The hard part of this site is that it asks for two kinds of chemistry at once. The target, a phage Gp37/Gp68 family protein from Alphaproteobacteria, offers helices carrying aromatic rings and greasy side chains, but lysines and arginines are mixed in among them. Around the helices run loops rich in polar groups and exposed backbone. A binder has to cover the greasy parts without stranding charges or leaving polar groups unpaired. The binder here was a nanobody, and its three CDR loops shared that work. Structures and outcomes alike came from a prediction model, not from measurement, and may not reflect real binding.

Target sequence: MAENSSIQWTDHTFNPWIGCTKISPACDNCYAELYDNRFSKQSRWGSKAARTRTKNWGYPKKWNAIAQHLGVRNKVFCASLADVFDNHPSIDRSWREDLWSLIRQTEHLDWLLLTKRPQNITKFLPHDWSEGYKNVWLGTTVENQTEYDRRVPVLSDIPAEKRFLSMEPLIGPVTLSKPEKINWIIVGGESGSSFRPINPQWVRHIRNQCKTNNIHFFFKQWSGRNQRALKGLGRELDGLIYDERP

Starting nanobody: QVQLQESGGGLVQAGGSLRLSCAASGNLIIIDLEGWYRQAPGKERELVASILLDDSTYYADSVKGRFTISRDNAKNTVYLQMNSLKPEDTAVYYCAAVRAVGADKDLGDESIFEYWGQGTQVTVSS

The two are predicted to dock like this:
Amino acid sequence: MAENSSIQWTDHTFNPWIGCTKISPACDNCYAELYDNRFSKQSRWGSKAARTRTKNWGYPKKWNAIAQHLGVRNKVFCASLADVFDNHPSIDRSWREDLWSLIRQTEHLDWLLLTKRPQNITKFLPHDWSEGYKNVWLGTTVENQTEYDRRVPVLSDIPAEKRFLSMEPLIGPVTLSKPEKINWIIVGGESGSSFRPINPQWVRHIRNQCKTNNIHFFFKQWSGRNQRALKGLGRELDGLIYDERP
Amino acid sequence: QVQLQESGGGLVQAGGSLRLSCAASGNLIIIDLEGWYRQAPGKERELVASILLDDSTYYADSVKGRFTISRDNAKNTVYLQMNSLKPEDTAVYYCAAVRAVGADKDLGDESIFEYWGQGTQVTVSS
Repeated sequence: MAENSSIQWTDHTFNPWIGCTKISPACDNCYAELYDNRFSKQSRWGSKAARTRTKNWGYPKKWNAIAQHLGVRNKVFCASLADVFDNHPSIDRSWREDLWSLIRQTEHLDWLLLTKRPQNITKFLPHDWSEGYKNVWLGTTVENQTEYDRRVPVLSDIPAEKRFLSMEPLIGPVTLSKPEKINWIIVGGESGSSFRPINPQWVRHIRNQCKTNNIHFFFKQWSGRNQRALKGLGRELDGLIYDERP
Repeated sequence: QVQLQESGGGLVQAGGSLRLSCAASGNLIIIDLEGWYRQAPGKERELVASILLDDSTYYADSVKGRFTISRDNAKNTVYLQMNSLKPEDTAVYYCAAVRAVGADKDLGDESIFEYWGQGTQVTVSS
């Protein structure tokens, strides 16, 4: 077992900006609400808060050069503290244009773009998207059946190289109707003092459906009060570690 | 792997100043969140200050207005400027870092921090 916590299903994480709006039950224990921004005097979280562009945009080119040199492809999760398809007016058009340019320049990186707003994807795709960039996978958050039914049909209708679902946190059972366009599902329980416990039967149900539908299944973590508790629980499901990836 | 190296600790008179530095090796890693913890004898380790990748900052109430966290991305170094030091600021100060911060991580949970420095002693005499 690794001692240090990181996002186990990706090689890198990139946030082009920071900030998001709560739009579903998965946001109830959002990290942003625990952060007091005393210096800027404005919250970066919520529907009214301005999003802030990050400063480390040079790193993906360095990651790409290494991946190219080694003859491998690495995964970049985008984004953990933002939503690329957020329509907030403070997001400068050039930020998204710069992101598409960066993606085109980093051909050895697979960009995993996660959104809670798949209905916004088409509006913000680049003009040359066509059938999808070969190095971009589109994903959406699915915490329960309601969000599956709402988000997955929309995601499936958008041309893409690969599509994935983030069931993090998983807070209810999910039956996968019409999952043939989905390539990967990541499942995880909630962390924090007010966590909602994940039911192992929900996880088994998703695992079994992934097996039946030839979908890669990644089980990240159980639920718990903090990361120490989660490390103590391990991440076995029925005696096995599930860390499949496309 | 990231290694963190603290420097700048020492002995200082009450009312004085120190600047702690935390240099990160592993220049190809984005660190989403960096912070300073401190642990006084017989007390639990507590978060003092933190800086997010967009330079937004958090301070514990006990140090607000006296301490300033900042980052020099060219040097991969985070600083803690400590002014108006008090004897109760005496502690071992630890730099800590997390590569990826997400919705499933609580900033107040020190167990999310993947990398820790060895600590540097700060002693404030009356």

Residue numbers count straight along each chain, not by an antibody scheme. Each mutant below was compared with the incumbent, the best design up to that point.

The first mutant paired p.Leu52Tyr with p.Tyr59Ile, both in CDR2. Once this variant was adopted, the binder was predicted to bind the target more loosely, so the starting design stayed the incumbent. Binder Leu52 had packed against target Ile18, while binder Tyr59 had no steady contact with the target. The model could not place either new side chain reliably. Tyrosine is bulkier and more polar than leucine, which may suit a spot beside an isoleucine less well, but the two swaps were not separated.

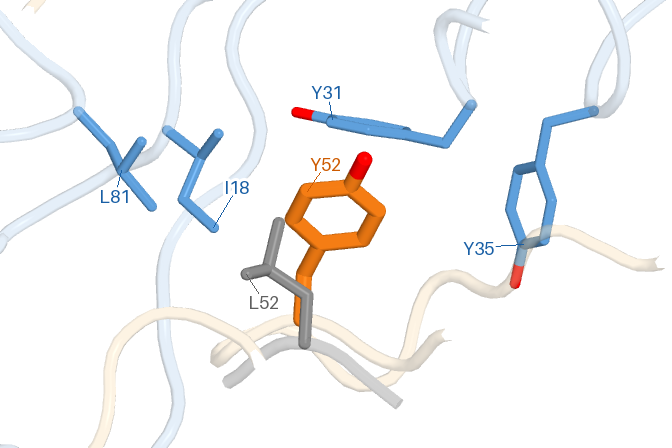
Close-up of p.Leu52Tyr with the old side chain in gray, the new one in orange and target residues Ile18, Tyr31, Tyr35 and Leu81 in blue. In every panel, a dashed line is a polar contact in that particular model; only those that persist from model to model count as bonds in the text.

The next mutant carried p.Asp32Thr in CDR1 and p.Glu114Leu in CDR3. Predicted affinity for this variant went down, by a large margin, and the incumbent was kept. Binder Asp32 had sat loosely near target Asn15, Ser80 and Leu81, and binder Glu114 had packed against target Asn4. Both swaps removed a negative charge, and Glu114Leu put a greasy side chain in a polar neighbourhood, which probably didn't help. With neither new residue placed confidently, the loss can't be divided between them.

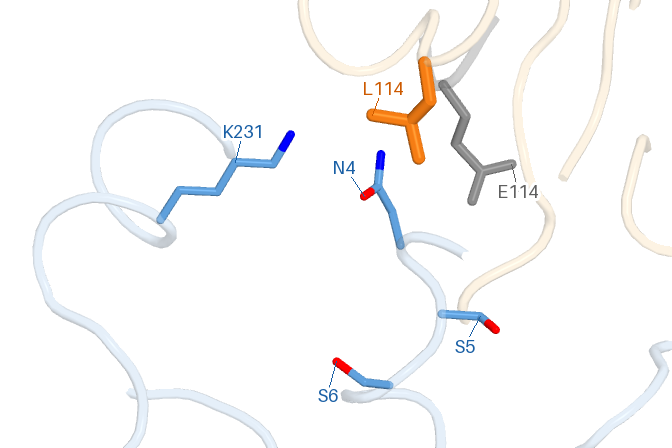
Close-up of p.Glu114Leu, with target residues Asn4, Ser5, Ser6 and Lys231.

Then came p.Leu52Arg in CDR2 with p.Ile112Leu in CDR3. If the binder was edited this way, it was expected to bind the target much less strongly, and the incumbent stood. Binder Leu52 had its greasy contact with target Ile18, and binder Ile112 packed on target Gln227. A likely reason is that arginine brought a positive charge to a greasy contact. The new placements were again unreliable, and the milder Ile112Leu swap can't be cleared of blame.

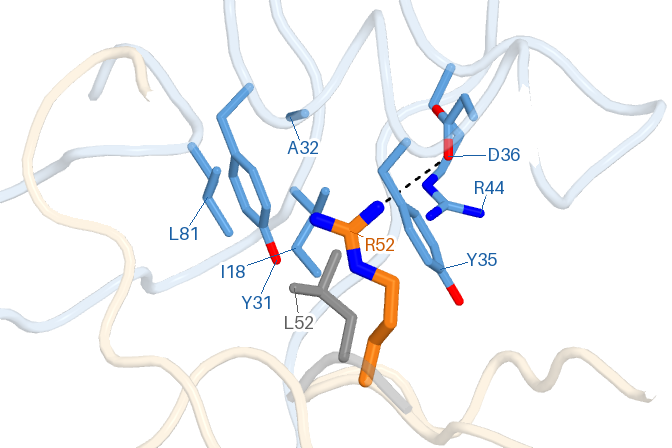
Close-up of p.Leu52Arg, with target residues Ile18, Tyr31, Ala32, Tyr35, Asp36, Arg44 and Leu81.

Another mutant combined p.Tyr58Arg in CDR2 with p.Val101Asn in CDR3. Once it was adopted, the binder was predicted to bind the target far more loosely, and nothing was carried forward. Binder Tyr58 had stacked its bulk against target Tyr35. Binder Val101 had packed on target Leu81, and its backbone had hydrogen-bonded to target Ser80. Both swaps replaced side chains suited to greasy or aromatic neighbours with more polar ones, a plausible cause, though the model gave no trustworthy position for either.

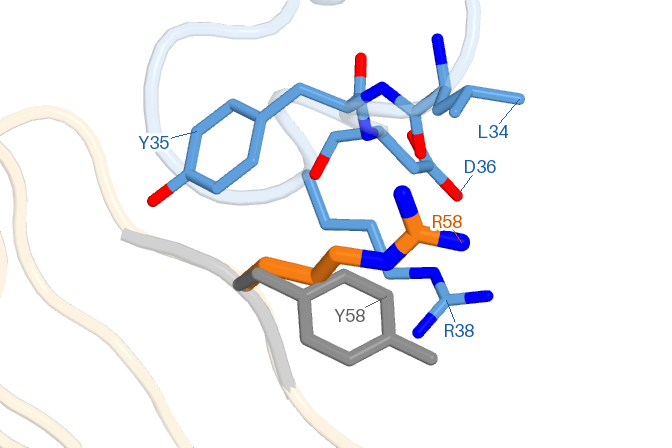
Close-up of p.Tyr58Arg, laid onto the earlier design's pose, with target residues Leu34, Tyr35, Asp36 and Arg38.

The following mutant had two CDR1 swaps, p.Leu28Tyr and p.Ile30Leu. Predicted affinity for this variant went up, and it became the incumbent. Binder Tyr28 kept the backbone hydrogen bond to target Trp63 and the packing on Ile66, but no longer packed on Lys62. Binder Leu30 touched the same three target residues as isoleucine had: Asn56, Tyr59 and Trp63. Nearby, the backbone of binder Asn27 gained a hydrogen bond to target Lys62, while binder Asp55 lost its salt bridge with target Lys55. Tyrosine can pack through its ring and still tolerate polar surroundings, which may have helped, but the contacts don't show which swap mattered more.

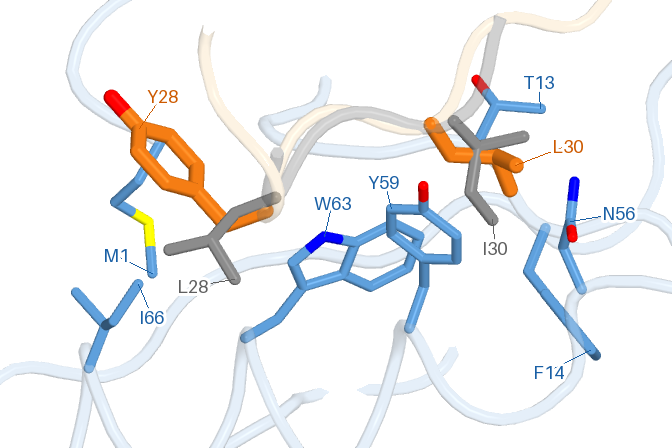
Close-up of p.Ile30Leu and p.Leu28Tyr, with target residues Met1, Thr13, Phe14, Asn56, Tyr59, Trp63 and Ile66.

On that background, p.Asp55Val and p.Ser56Thr were made together in CDR2. If the binder was edited this way, it was expected to bind the target more strongly, so both swaps were carried forward. Binder Asp55 had only been packing on target Lys55. Val55 instead packed on target Ile18, Thr52 and Thr54. Binder Ser56 had had no steady contact, whereas Thr56 packed on target Tyr31 and made a backbone hydrogen bond to it. The binder also shifted on the target, and binder Ser50 picked up a hydrogen bond to Tyr35. An uncharged valine probably suited the side of Ile18 better than an aspartate, though the shift makes the credit hard to assign.

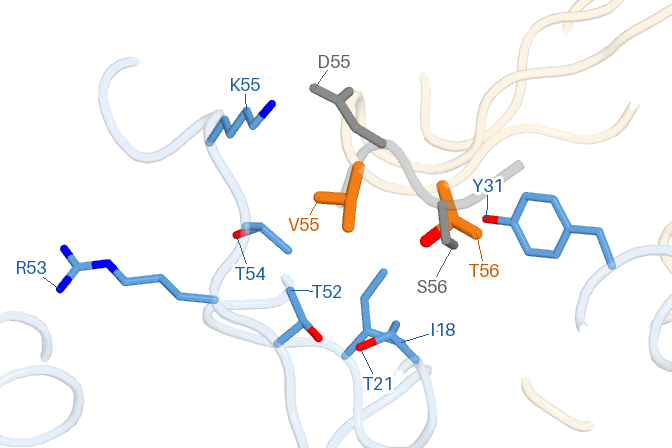
Close-up of p.Asp55Val and p.Ser56Thr, with target residues Ile18, Thr21, Tyr31, Thr52, Arg53, Thr54 and Lys55.

A triple mutant followed: p.Ile31Phe in CDR1, with p.Lys105Gln and p.Leu107Phe in CDR3. Once this variant was adopted, the binder was predicted to bind the target more tightly, and it became the incumbent. Position 31 had no steady target contact before or after. Binder Gln105 lay loosely near target Tyr31, Ser191 and Gln227, where the lysine had only brushed Gln227. Binder Leu107 had packed on target Tyr31, Leu34 and Tyr35; Phe107 packed on Ala32 and Tyr35. An aromatic ring beside Tyr35 is a reasonable explanation, but the binder shifted again and no swap was tested alone.

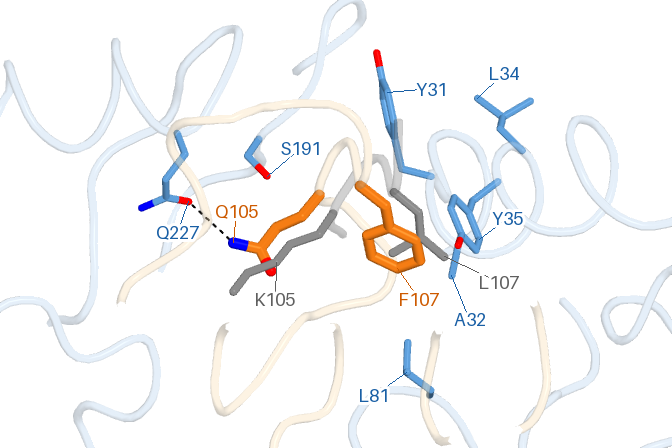
Close-up of p.Leu107Phe and p.Lys105Gln, with target residues Tyr31, Ala32, Leu34, Tyr35, Leu81, Ser191 and Gln227.

Next, p.Leu30Ile in CDR1 was joined by p.Asp54Asn in CDR2. Predicted affinity for this variant went down, and the incumbent stayed. Binder Ile30 still packed on target Asn56, Tyr59 and Trp63. Binder Asn54 packed on target Lys55, which the aspartate had approached only loosely. Binder Asn76 lost its hydrogen bond to target Tyr59, while binder Asn73 gained one to Asn56. Losing a negative charge close to a lysine may have cost something, but these contacts don't settle the matter.

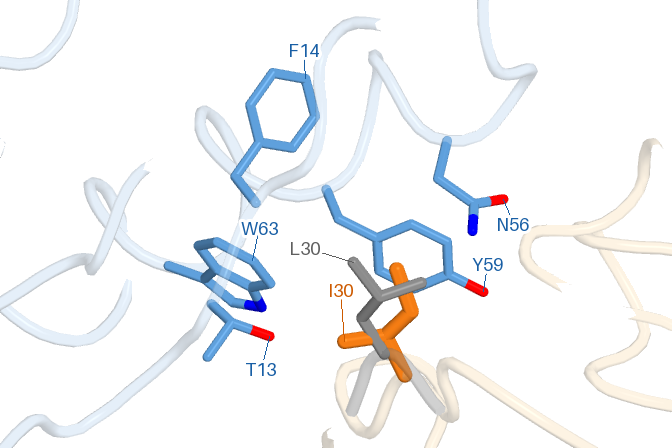
Close-up of p.Leu30Ile, with target residues Thr13, Phe14, Asn56, Tyr59 and Trp63.

The same CDR1 position changed again in p.Leu30Pro, alongside p.Arg99Glu in CDR3. If the binder was edited this way, it was expected to bind the target much less strongly, so the swaps were dropped. Binder Pro30 kept only target Tyr59 from the leucine's three partners. Binder Arg99 had packed on target Ile7 and hydrogen-bonded to the backbone of Asp11 and to His12. Glu99 lost all of that and sat loosely near target Ala2 and Glu3. Reversing the charge, with a target glutamate close by, was probably unfavourable.

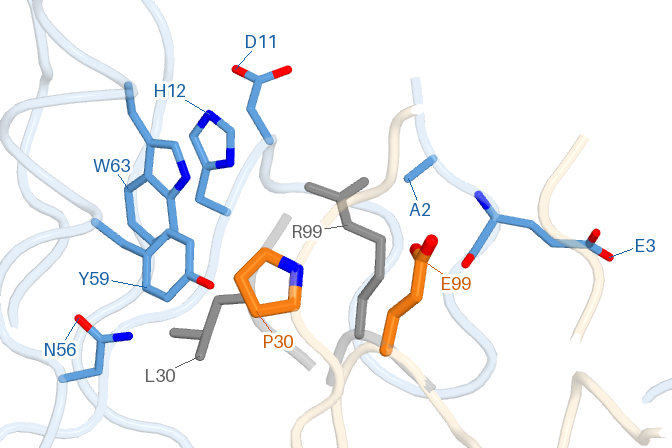
Close-up of p.Arg99Glu and p.Leu30Pro, with target residues Ala2, Glu3, Asp11, His12, Asn56, Tyr59 and Trp63.

Another triple mutant had p.Asp32Val in CDR1, with p.Val98Leu and p.Asp109Glu in CDR3. Once it was adopted, the binder was predicted to bind the target far more loosely, and the incumbent held. Binder Asp32 had been loosely near target Thr13, Asn15 and Ser80; Val32 was loosely near Leu81 only. Binder Asp109 had hydrogen-bonded to the backbone of target Gln227, but the longer Glu109 packed on Asn226 instead. Position 98 had little contact either way. Swapping a charged residue for a greasy one near polar groups may have hurt, but three swaps came at once.

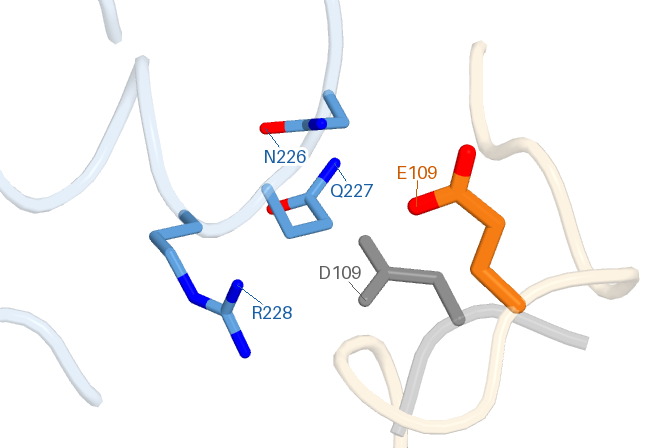
Close-up of p.Asp109Glu, with target residues Asn226, Gln227 and Arg228.

The next mutant put p.Leu30Ile together with p.Arg99Gln. Predicted affinity for this variant went down, and neither swap was kept. Binder Ile30 again held all three of the leucine's partners. Binder Gln99 still packed on target Ile7 but lost the hydrogen bonds to the Asp11 backbone and to His12. The shorter, uncharged glutamine probably replaced arginine poorly, though Leu30Ile may have contributed.

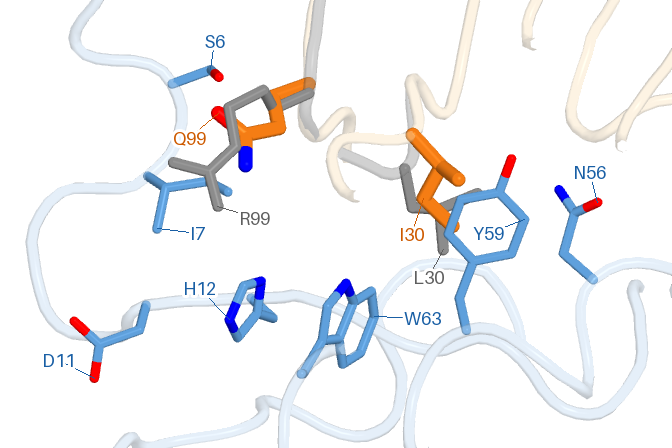
Close-up of p.Leu30Ile and p.Arg99Gln, with target residues Ser6, Ile7, Asp11, His12, Asn56, Tyr59 and Trp63.

Three swaps were then made in three loops: p.Ile29Phe, p.Tyr58Phe and p.Ile112Val. If the binder was edited this way, it was expected to bind the target about as strongly, and the incumbent was retained. Binder Phe58 packed on target Tyr35 and Phe39 just as tyrosine had, which fits a position where the ring matters more than the hydroxyl. Binder Phe29, like the isoleucine, only grazed target Tyr59. Val112 had a looser hold on Gln227, and binder Asp109 lost its hydrogen bond there, while binder Tyr28 gained contacts with target His12 and Trp63.

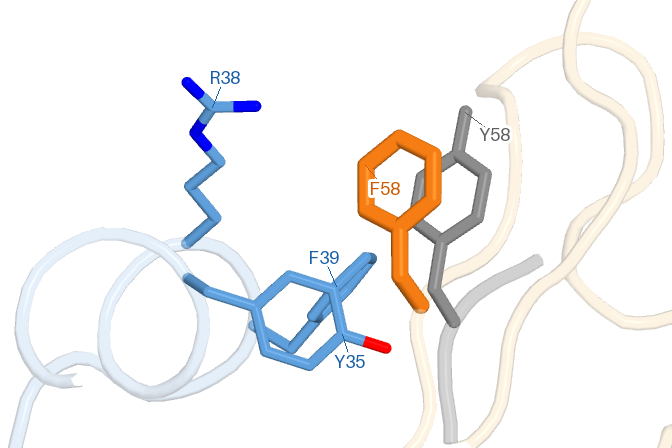
Close-up of p.Tyr58Phe, with target residues Tyr35, Arg38 and Phe39.

Two negative charges were then reversed, in p.Asp32Arg and p.Asp109Lys. Once this variant was adopted, the binder was predicted to bind the target far more loosely, so the aspartates stayed. Binder Arg32 sat loosely near target Ser80, and Lys109 made no steady contact, losing the hydrogen bond to the Gln227 backbone. The binder also shifted, costing Tyr58 its packing on Tyr35 and Arg99 its contacts with Ile7 and His12. Positive charge seems a poor fit at one or both positions.

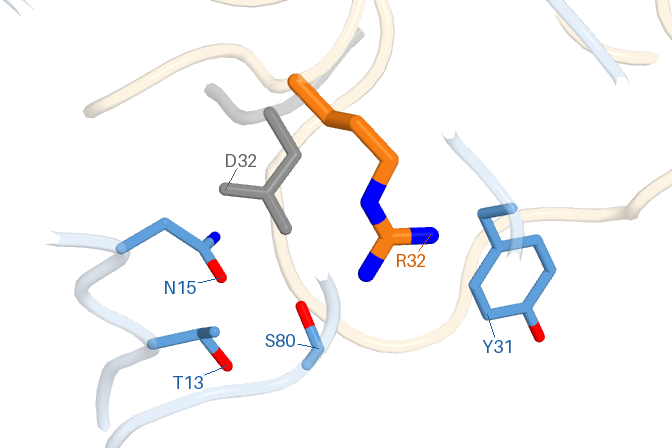
Close-up of p.Asp32Arg, with target residues Thr13, Asn15, Tyr31 and Ser80.

In CDR2, p.Val55Phe was made together with p.Tyr58Trp. Predicted affinity for this variant went down, again by a large margin, and the incumbent remained. Binder Val55 had packed on target Ile18, Arg44, Thr52 and Thr54; Phe55 lost all four and packed on Lys55. Binder Trp58 kept both Tyr35 and Phe39. Phenylalanine was probably too large for valine's place, though the tryptophan can't be ruled out as part of the problem.

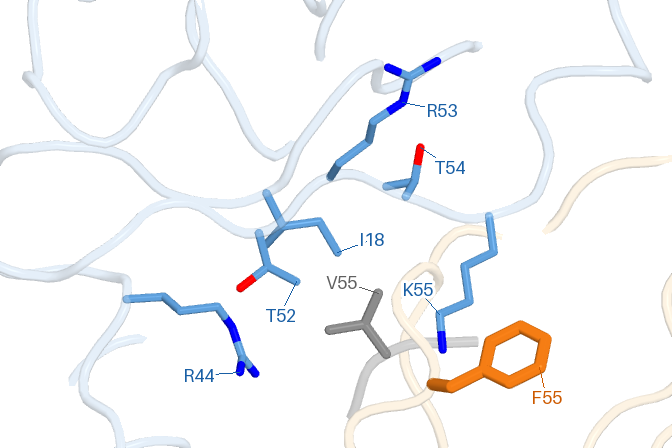
Close-up of p.Val55Phe, with target residues Ile18, Arg44, Thr52, Arg53, Thr54 and Lys55.

Then p.Thr57Met in CDR2 was combined with p.Ala100Thr in CDR3. If the binder was edited this way, it was expected to bind the target about as strongly, and the incumbent was kept. Binder Ala100 had packed on target Ser6, Ile7 and Thr13, with a backbone hydrogen bond to Ser6. Thr100 packed on and hydrogen-bonded to Thr13 instead. Binder Arg99 lost its contacts with Ile7 and His12, while binder Asp32 gained hydrogen bonds to Asn15 and Ser80. These gains and losses may have offset each other. Position 57 was marginal throughout.

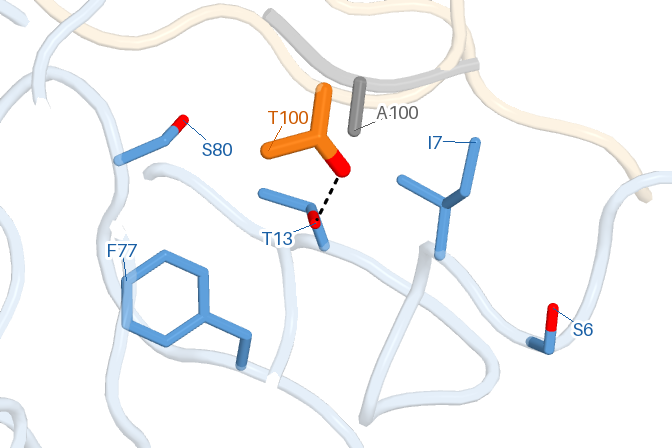
Close-up of p.Ala100Thr, with target residues Ser6, Ile7, Thr13, Phe77 and Ser80.

A further triple mutant had p.Tyr28Lys in CDR1, p.Asp54Arg in CDR2 and p.Asp106Ser in CDR3. Once it was adopted, the binder was predicted to bind the target far more loosely, and the incumbent stood. Binder Tyr28 had packed on target Lys62 and Ile66, with a backbone hydrogen bond to Trp63; Lys28 only grazed Tyr59. Binder Arg54 packed on target Asn56, and Ser106 still packed on Tyr31. All three swaps made the binder more positive on a site already holding several lysines, a likely handicap. The binder shifted too, so the blame is shared.

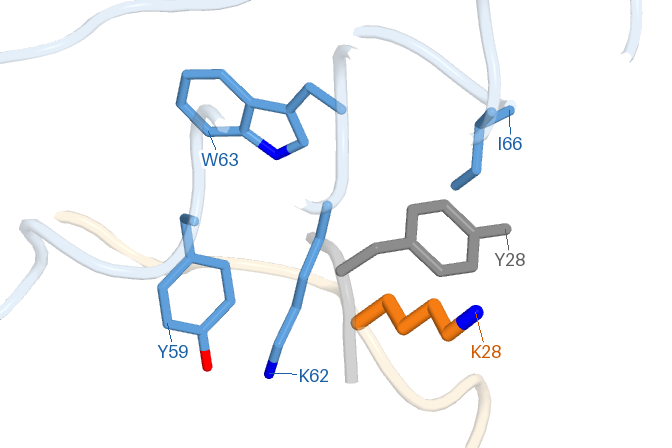
Close-up of p.Tyr28Lys, with target residues Tyr59, Lys62, Trp63 and Ile66.

The last mutant joined p.Leu30Ile with p.Ala100Gly and p.Gly102Ser. Predicted affinity for this variant went down, and the incumbent was unchanged. Binder Ile30 once more kept its three partners. Gly100 kept the backbone hydrogen bond to target Ser6 but lost the packing on Ser6, Ile7 and Thr13, as expected when a side chain is removed. Ser102 stayed at the margin, and hydrogen bonds from binder Asn27, Asn73 and Asn76 were lost.

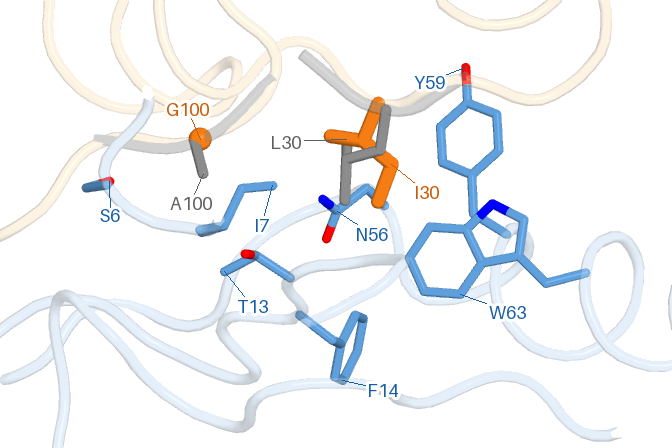
Close-up of p.Leu30Ile and p.Ala100Gly, with target residues Ser6, Ile7, Thr13, Phe14, Asn56, Tyr59 and Trp63.

The overall best was therefore the mutant that brought in Phe31, Gln105 and Phe107, on top of Tyr28, Leu30, Val55 and Thr56. It was predicted to bind far more strongly than the starting design, with a confidently modelled interface.

Final nanobody: QVQLQESGGGLVQAGGSLRLSCAASGNYILFDLEGWYRQAPGKERELVASILLDVTTYYADSVKGRFTISRDNAKNTVYLQMNSLKPEDTAVYYCAAVRAVGADQDFGDESIFEYWGQGTQVTVSS

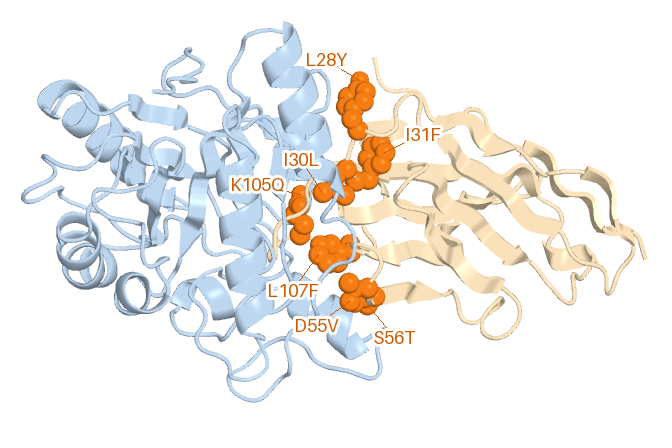
The whole final complex, with the target in pale blue, the binder in pale orange and the side chains that differ from the start as orange spheres.

So what does this target want? The predictions favor a greasy and aromatic core from the binder, edged with a few well-placed polar groups. In CDR1, they favor tyrosine at 28 and leucine at 30, against target Asn56, Tyr59, Trp63 and Ile66. Isoleucine at 30 appeared in three weaker mutants, always with other swaps, and its contacts never explained why. In CDR2, leucine at 52 and a small, uncharged valine at 55 suit the area around target Ile18. An aromatic ring at 58 suits Tyr35 and Phe39: phenylalanine served about as well as tyrosine, while arginine and tryptophan came with large losses in paired mutants.

In CDR3, phenylalanine at 107 goes with target Ala32 and Tyr35. Arginine at 99 looks worth keeping for Asp11 and His12, since glutamine and glutamate both came with losses. A small side chain at 100 helps cover Ser6, Ile7 and Thr13; threonine was tolerated there, while glycine came in a weaker mutant. Aspartate at 32 is favored despite its loose contacts, because threonine, valine and arginine all accompanied large losses. The case for Asp109 is weaker: it was only ever changed together with Asp32, and its hydrogen bond was lost once without a clear penalty. Glu114 also seems better left alone, on the strength of one paired mutant.

What to avoid, then, is extra positive charge near the target's lysines and arginines, charge against Ile18, and oversized side chains at 55. Most of these swaps were tested in company, so single-swap versions would be the best next check.